User: A glutamate sits amid aromatic residues at this site on a bacterial DUF2693 domain-containing protein. What suits a nanobody binding there?

Target: MKQKKRPASQTEAMKLRWKKRIVFEKGYTEMCAEWMAERLEALTDHLQYGHAAIAYQKQNGDFKLVKATLIYYEAEFHKKYDPTQIEGAVVYWNVDEQRWTTFQMENFMEWRPIV

Starting nanobody: EVQLVESGGGVVQPGGSLRLSCAASGFTFSVSTMYWYRQAAGIERELIAAIYISGNTTYVDSVKGRFTISRDNSENTMYLQMNSLRAEDTGLYYCAREQPILTGLELRERIIWGQGTLVTVSS

Predicted complex (target, then binder):
């Protein structure tokens, strides 16, 4: 059963902060950053209940494609996952490397669910 | 709350055997690398064995061939089978885990330990 989502005003404020960070860090258009923030919000919702393939670019320019999830988050950190706390780093469990790690939201490229 | 509880320590004669257990709770055991450390009096804790998520194991040279680390993911328990024990194996034995700590903007890792179980090898 899915848990109750945060209020819609909090979600929009969260995505606005993410958009502003993406514009500031990368100089992307407002439309591109808005799309990225919307995709990232959907990703963080999906990861709480499933797996995803995430593509992002590292600071050194390398492309990364990872299999990720957050299904172990509550058991590991003893608190409910709250994406409104994300200021830049998006934490995830790397399934193939078997460790917790992060990517910076402004380096996000795309994601797909893994069934 | 993360808990690691060691048991199985005791007094044995040289050449004897002991099996240590580590009961784990408060995290997803099956996707965690686990470690055994030991500490002799007056010496810093030393890593002696590791068991990885894959089931692969590593050992320090001083215990290779005598100690075997294993795990049972269905029981959330790690084991250390200690054979051919020597006086220098005397010490406190700790199970350990590299615990991720998420504080605000940072993800950090630290080693956490149980309380230890005492192994005494004496004639």

Expert: Every structure and binding outcome here comes from prediction, and nothing is measured. Numbering is sequential along each chain, with no antibody scheme. Mutations are always in the binder, and each trial is made from and compared with the running best.

User: The first trial is G26D/F27S, in CDR1. The G26 backbone hydrogen-bonds to target H78, while F27 grazes target A75 and E76. What happens?

Expert: The pair is predicted to destabilize the complex. No reliable pose emerges, but losing a flexible glycine and an aromatic ring may reshape the loop.

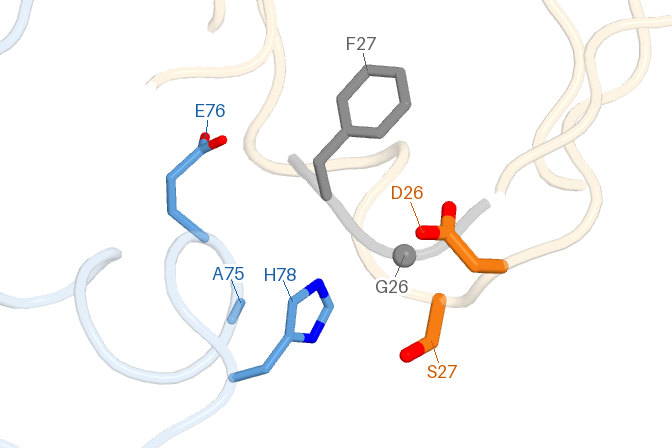
G26D/F27S near target A75, E76 and H78, with old side chains gray, new ones orange and target residues blue. Here and below, any dashes link polar atoms that lie close in one sampled model; only those that persist from model to model count as bonds in the text.

User: What about G26A/F27Y at the same positions?

Expert: This is expected to be a weaker binder, and its placement is uncertain. At least one position may be sensitive even to conservative changes.

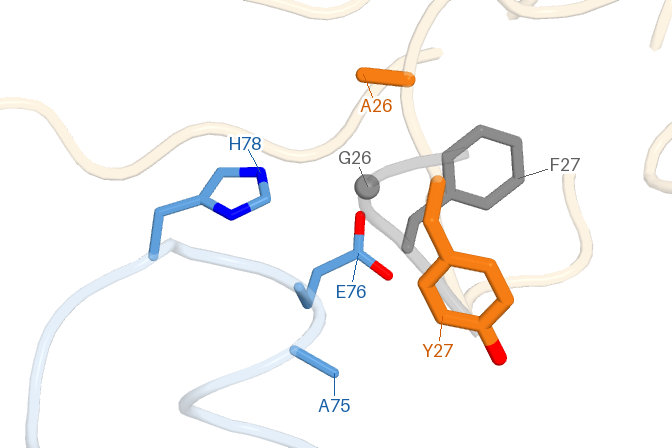
G26A/F27Y beside target A75, E76 and H78.

User: T28 rests against target Y72, and R97 in CDR3 forms a salt bridge with target E76. How does T28E/R97S fare?

Expert: It is predicted to be damaging. Its contacts are unresolved, though serine cannot replace arginine's positive charge.

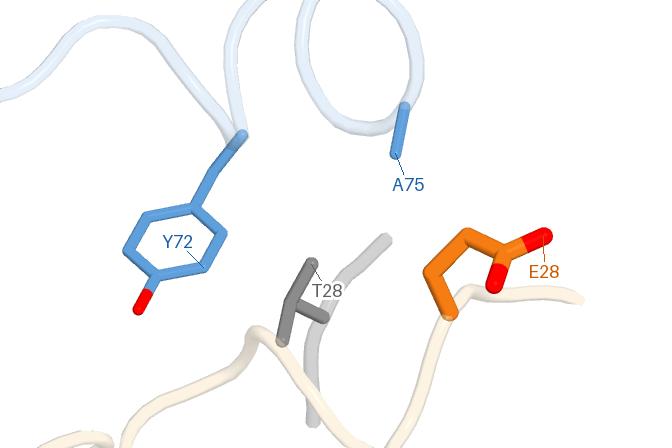
T28E near target Y72 and A75.

User: And R97K/L102V, changing that bridging arginine and a leucine lying against target F77?

Expert: These mutations are predicted to destabilize the complex, leaving no dependable pose. Charge and hydrophobicity are retained, so reach or shape may matter.

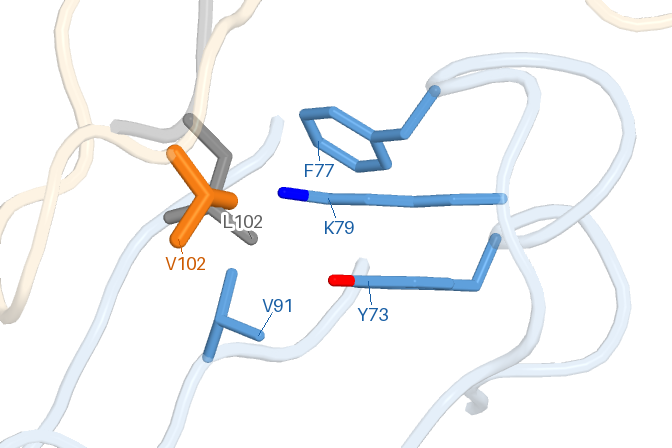
L102V with target Y73, F77, K79 and V91.

User: G26R/R97S alters the partners of target H78 and E76. What follows?

Expert: The variant is expected to be a weaker binder. It has no clear placement, and an arginine at 26 apparently cannot compensate for the one removed.

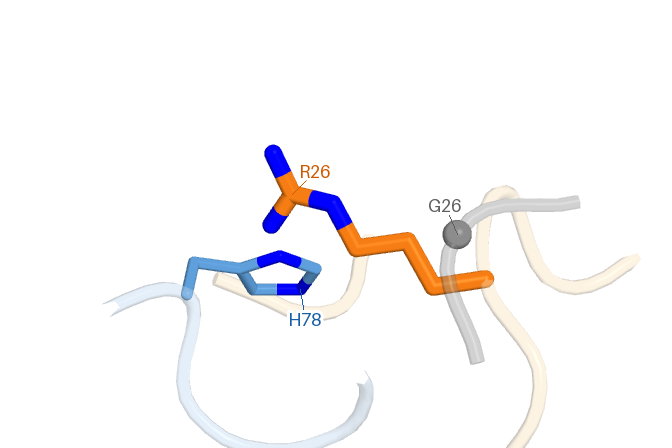
G26R beside target H78.

User: G104 in CDR3 has no consistent target contact. What does G104Y do?

Expert: It is predicted to be damaging here. With no trustworthy pose, contacts cannot explain why.

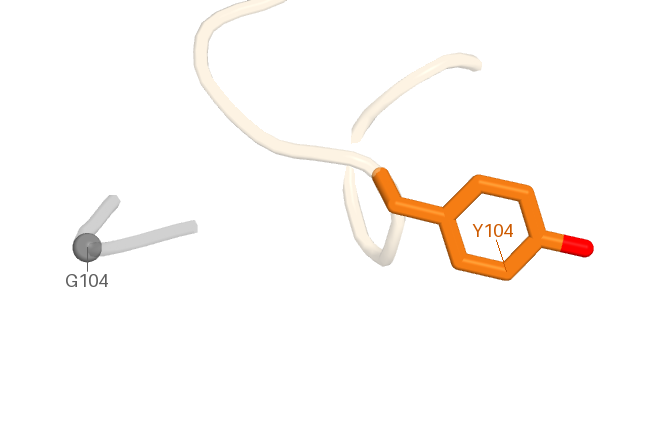
G104Y overlaid on the earlier design's pose, with no target residue near enough to draw.

User: V31 in CDR1 leans on target Y72. What about V31I?

Expert: It is predicted to stabilize the complex and becomes the running best. Isoleucine keeps target Y72 and also reaches W93, so its extra carbon probably covers more aromatic surface.

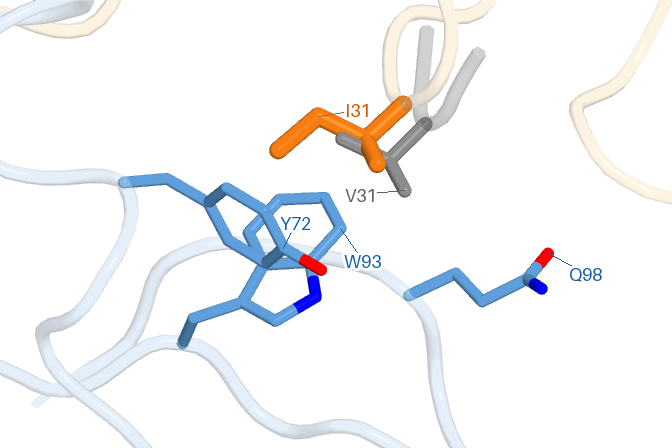
V31I with target Y72, W93 and Q98.

User: I31V/T33N reverses that mutation and replaces a threonine lacking any regular target contact. How does it compare?

Expert: It is expected to be a stronger binder and is carried forward. N33 hydrogen-bonds to the target Q98 backbone, and V31 touches target Y72 and A75. Binder T28 gains target A75 and binder Y52 gains target Q98, while the G26 bond to target H78 and I53's packing against target Q98 disappear. Only T33N now differs from the start, so asparagine earns the credit, perhaps by reseating the binder.

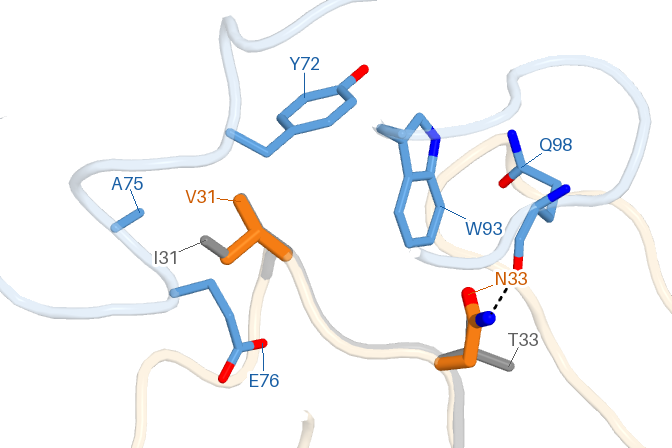
I31V/T33N near target Y72, A75, W93 and Q98, with the old binder overlaid on the new pose.

User: V31 now meets target Y72 and A75, and G104 makes backbone-to-backbone hydrogen bonds with target E87 and G88. What of V31Y/G104N?

Expert: It is predicted to be severely damaging, with no credible pose. Tyrosine may crowd the target helix, or asparagine may disturb CDR3.

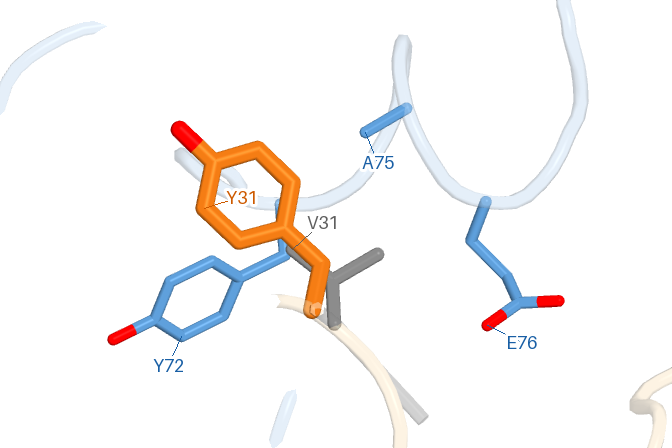
V31Y beside target Y72, A75 and E76.

User: In CDR2, I53 contacts target Y72 and W93, and its backbone bonds to target Q98. E109 in CDR3 brushes target W100. What about I53V/E109Q?

Expert: The pair is predicted to stabilize the complex greatly and becomes the running best. Both positions keep the same contacts, which leaves the gain unexplained. A smaller side chain might fit better, or removing a negative charge might help, but neither mutation is tested alone.

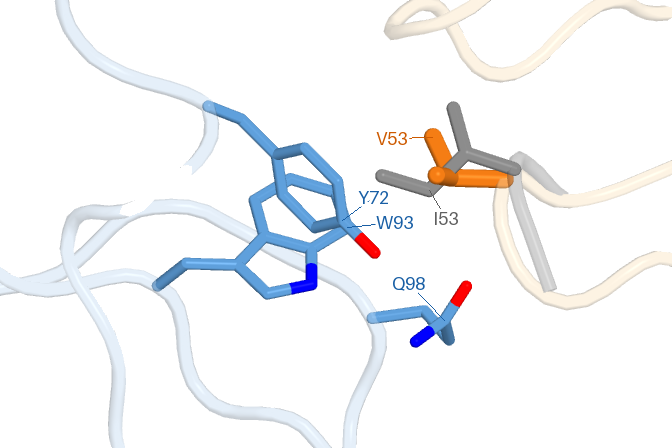
I53V with target Y72, W93 and Q98.

User: N33 bonds to the target Q98 backbone, and P100 nestles against target E76, F77 and W100. How does N33T/P100V do?

Expert: It is expected to be a much weaker binder, and its pose is unsettled. It undoes the favorable asparagine, and losing proline's rigidity may also loosen CDR3.

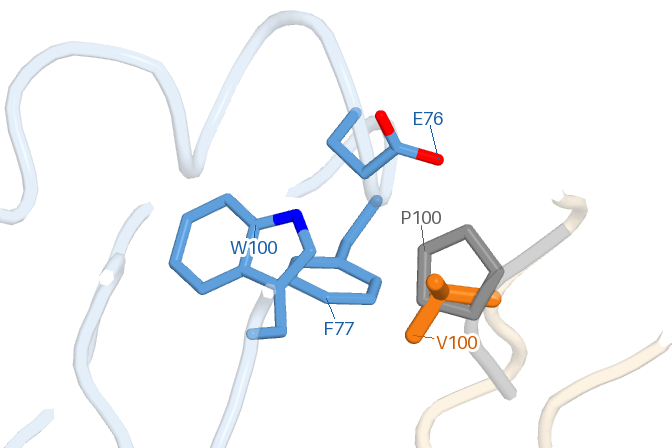
P100V among target E76, F77 and W100.

User: R97Y/L107W changes the salt bridge to target E76 and a leucine spanning target W100, T101 and T102. What is the result?

Expert: It is predicted to destabilize the complex sharply. Y97 offers target E76 only a hydrogen bond, and W107 loses target T102. Lost charge pairing, a poorer fit along the strand, or both could be responsible.

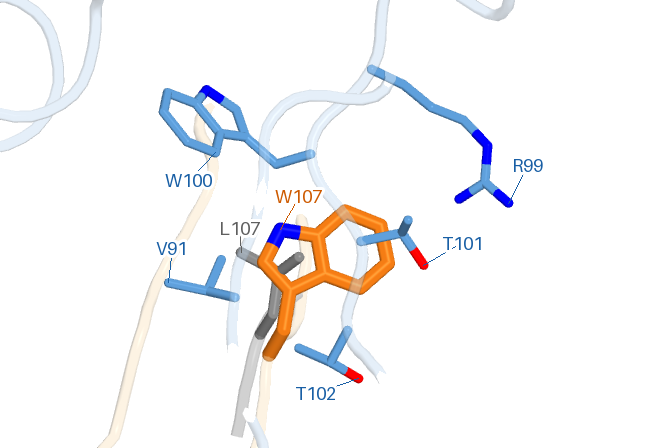
L107W near target V91, W100, T101 and T102.

User: And V31I/N33T? V31 currently touches target Y72, A75 and E76, while N33 holds the target Q98 backbone.

Expert: This is predicted to be highly damaging. Both positions keep their partners, but V53 loses target Y72 and the S54 side chain loses target Q98. CDR3 gains contacts, including a salt bridge from binder E98 to target R99. Since V31I is favorable earlier, the loss of asparagine is the likelier cause, possibly through a shift in CDR2.

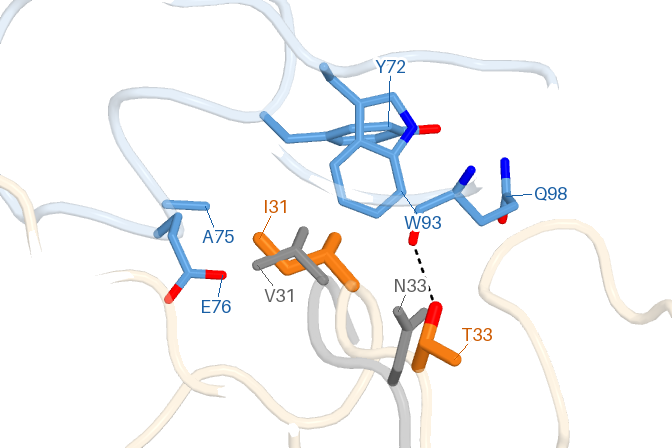
V31I/N33T with target Y72, A75, E76, W93 and Q98.

User: Y52 lies against target Q98, and G104 now skims target Q85. What does Y52P/G104T do?

Expert: It is expected to be a far weaker binder. P52 has no lasting target contact, T104 only grazes target Q85 and E87, and binder L105 loses target E87. Proline may distort CDR2 as well as removing its aromatic contact, though threonine could contribute.

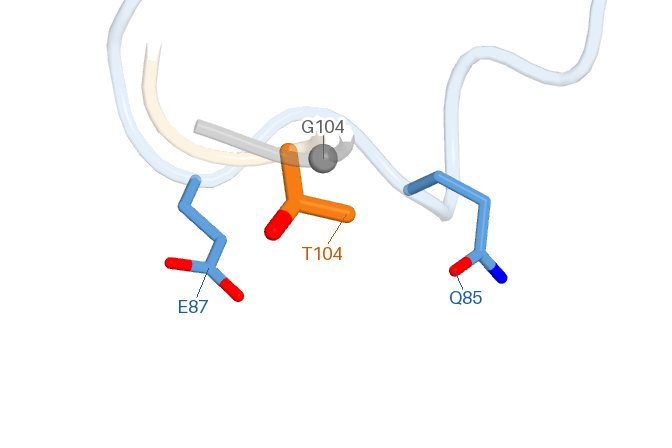
G104T beside target Q85 and E87.

User: What about V31I/R97Q, where both original residues contact target E76?

Expert: It is predicted to destabilize the complex. I31 keeps valine's partners, whereas Q97 disengages from the target, which suggests the missing salt bridge is responsible.

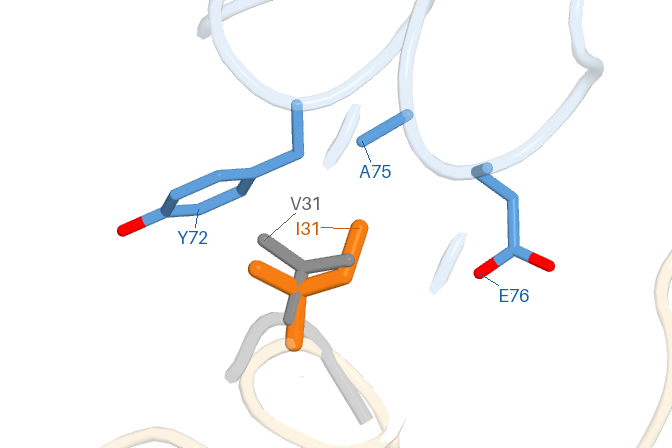
V31I near target Y72, A75 and E76.

User: How does G104Y fare on this running best, with the glycine just reaching target Q85?

Expert: It is predicted to be tolerated, with essentially no change, and is not carried forward. Y104 settles against target E87 as L105 loses that contact, perhaps an even trade. Its earlier penalty evidently depends on the surrounding design.

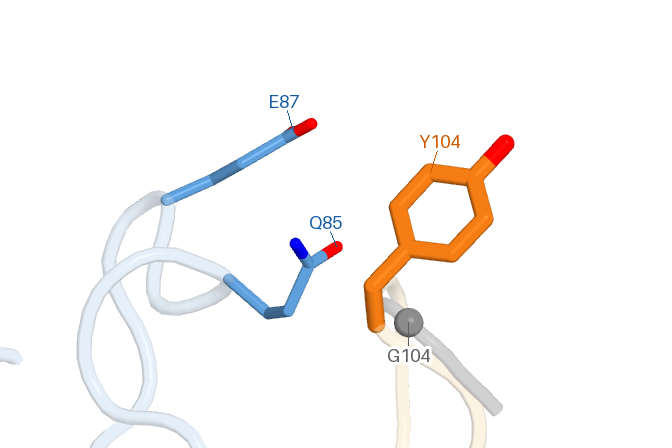
G104Y with target Q85 and E87.

User: V53 touches target Y72 and W93, and both V53 and S54 hydrogen-bond to target Q98. What happens with V53F/S54H?

Expert: The pair is predicted to be very damaging. F53 keeps the aromatic contacts and H54 bonds to target Y72, but both lose target Q98. The larger rings probably displace CDR2, and new CDR3 contacts with target R99 and W100 do not compensate.

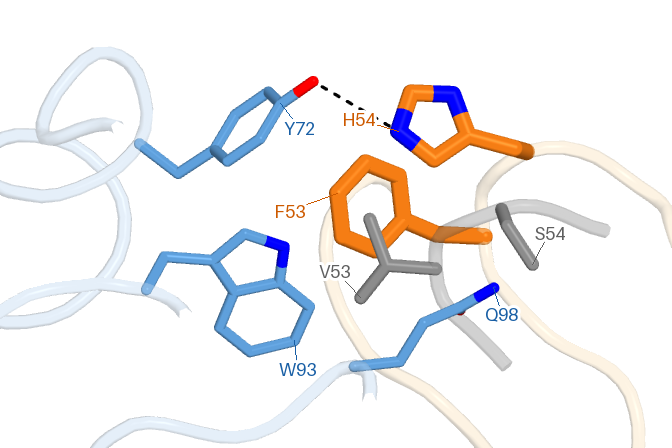
V53F/S54H beside target Y72, W93 and Q98.

User: And R97S/P100A, replacing the salt-bridging arginine and the proline against target E76, F77 and W100?

Expert: It is predicted to destabilize the complex substantially. S97 makes no persistent contact, while A100 keeps target F77 and W100 and bonds to target E76 through its backbone. Although L107 and Q109 gain contacts, the loss of charge and rigidity plausibly outweighs them.

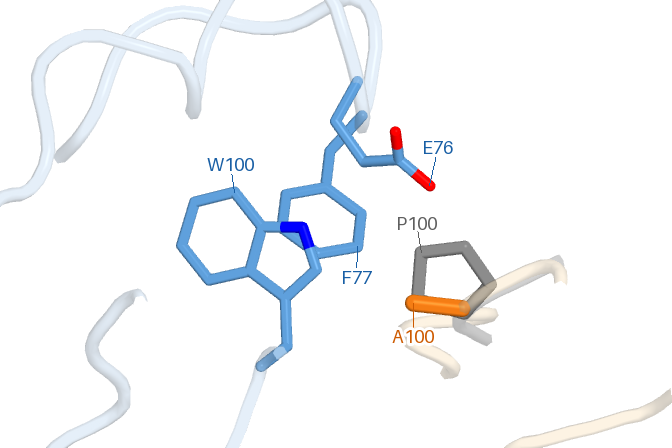
P100A among target E76, F77 and W100.

User: Which design is best overall?

Expert: The one carrying T33N/I53V/E109Q is expected to be a much stronger binder than the start, and its interface is confidently modelled.

Its sequence: EVQLVESGGGVVQPGGSLRLSCAASGFTFSVSNMYWYRQAAGIERELIAAIYVSGNTTYVDSVKGRFTISRDNSENTMYLQMNSLRAEDTGLYYCAREQPILTGLELRQRIIWGQGTLVTVSS

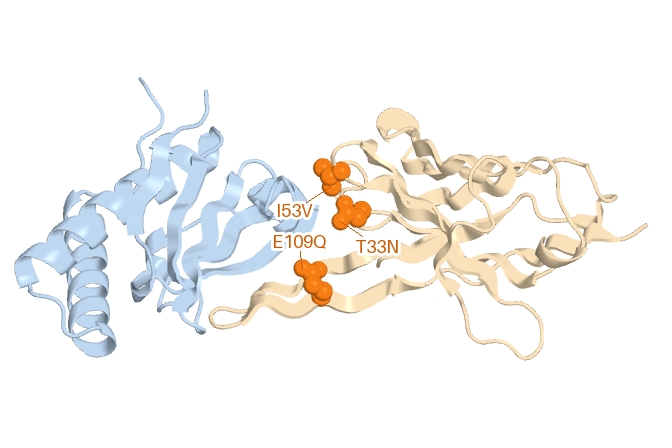
The whole final complex, with the target pale blue, the binder pale orange and the T33N/I53V/E109Q side chains as orange spheres.

User: What does this target want from a binder?

Expert: The predictions favor polar anchors surrounded by moderately sized hydrophobic side chains. Binder R97 supplies a positive charge for target E76, while N33, the V53 backbone and a small polar S54 hydrogen-bond to target Q98, with binder Y52 alongside. Binder T28 bonds to the target A75 backbone.

Around these, V31 and V53 cover target Y72, with V53 also meeting target W93. P100 and L102 cover target F77, L105 meets target E87, and L107 lies along target W100 to T102.

The predictions disfavor replacing R97, returning N33 to threonine, removing P100, putting proline at 52, or placing large rings at 31, 53, 54 or 107. Most of these warnings come from paired mutations, so the cost of each alone remains uncertain.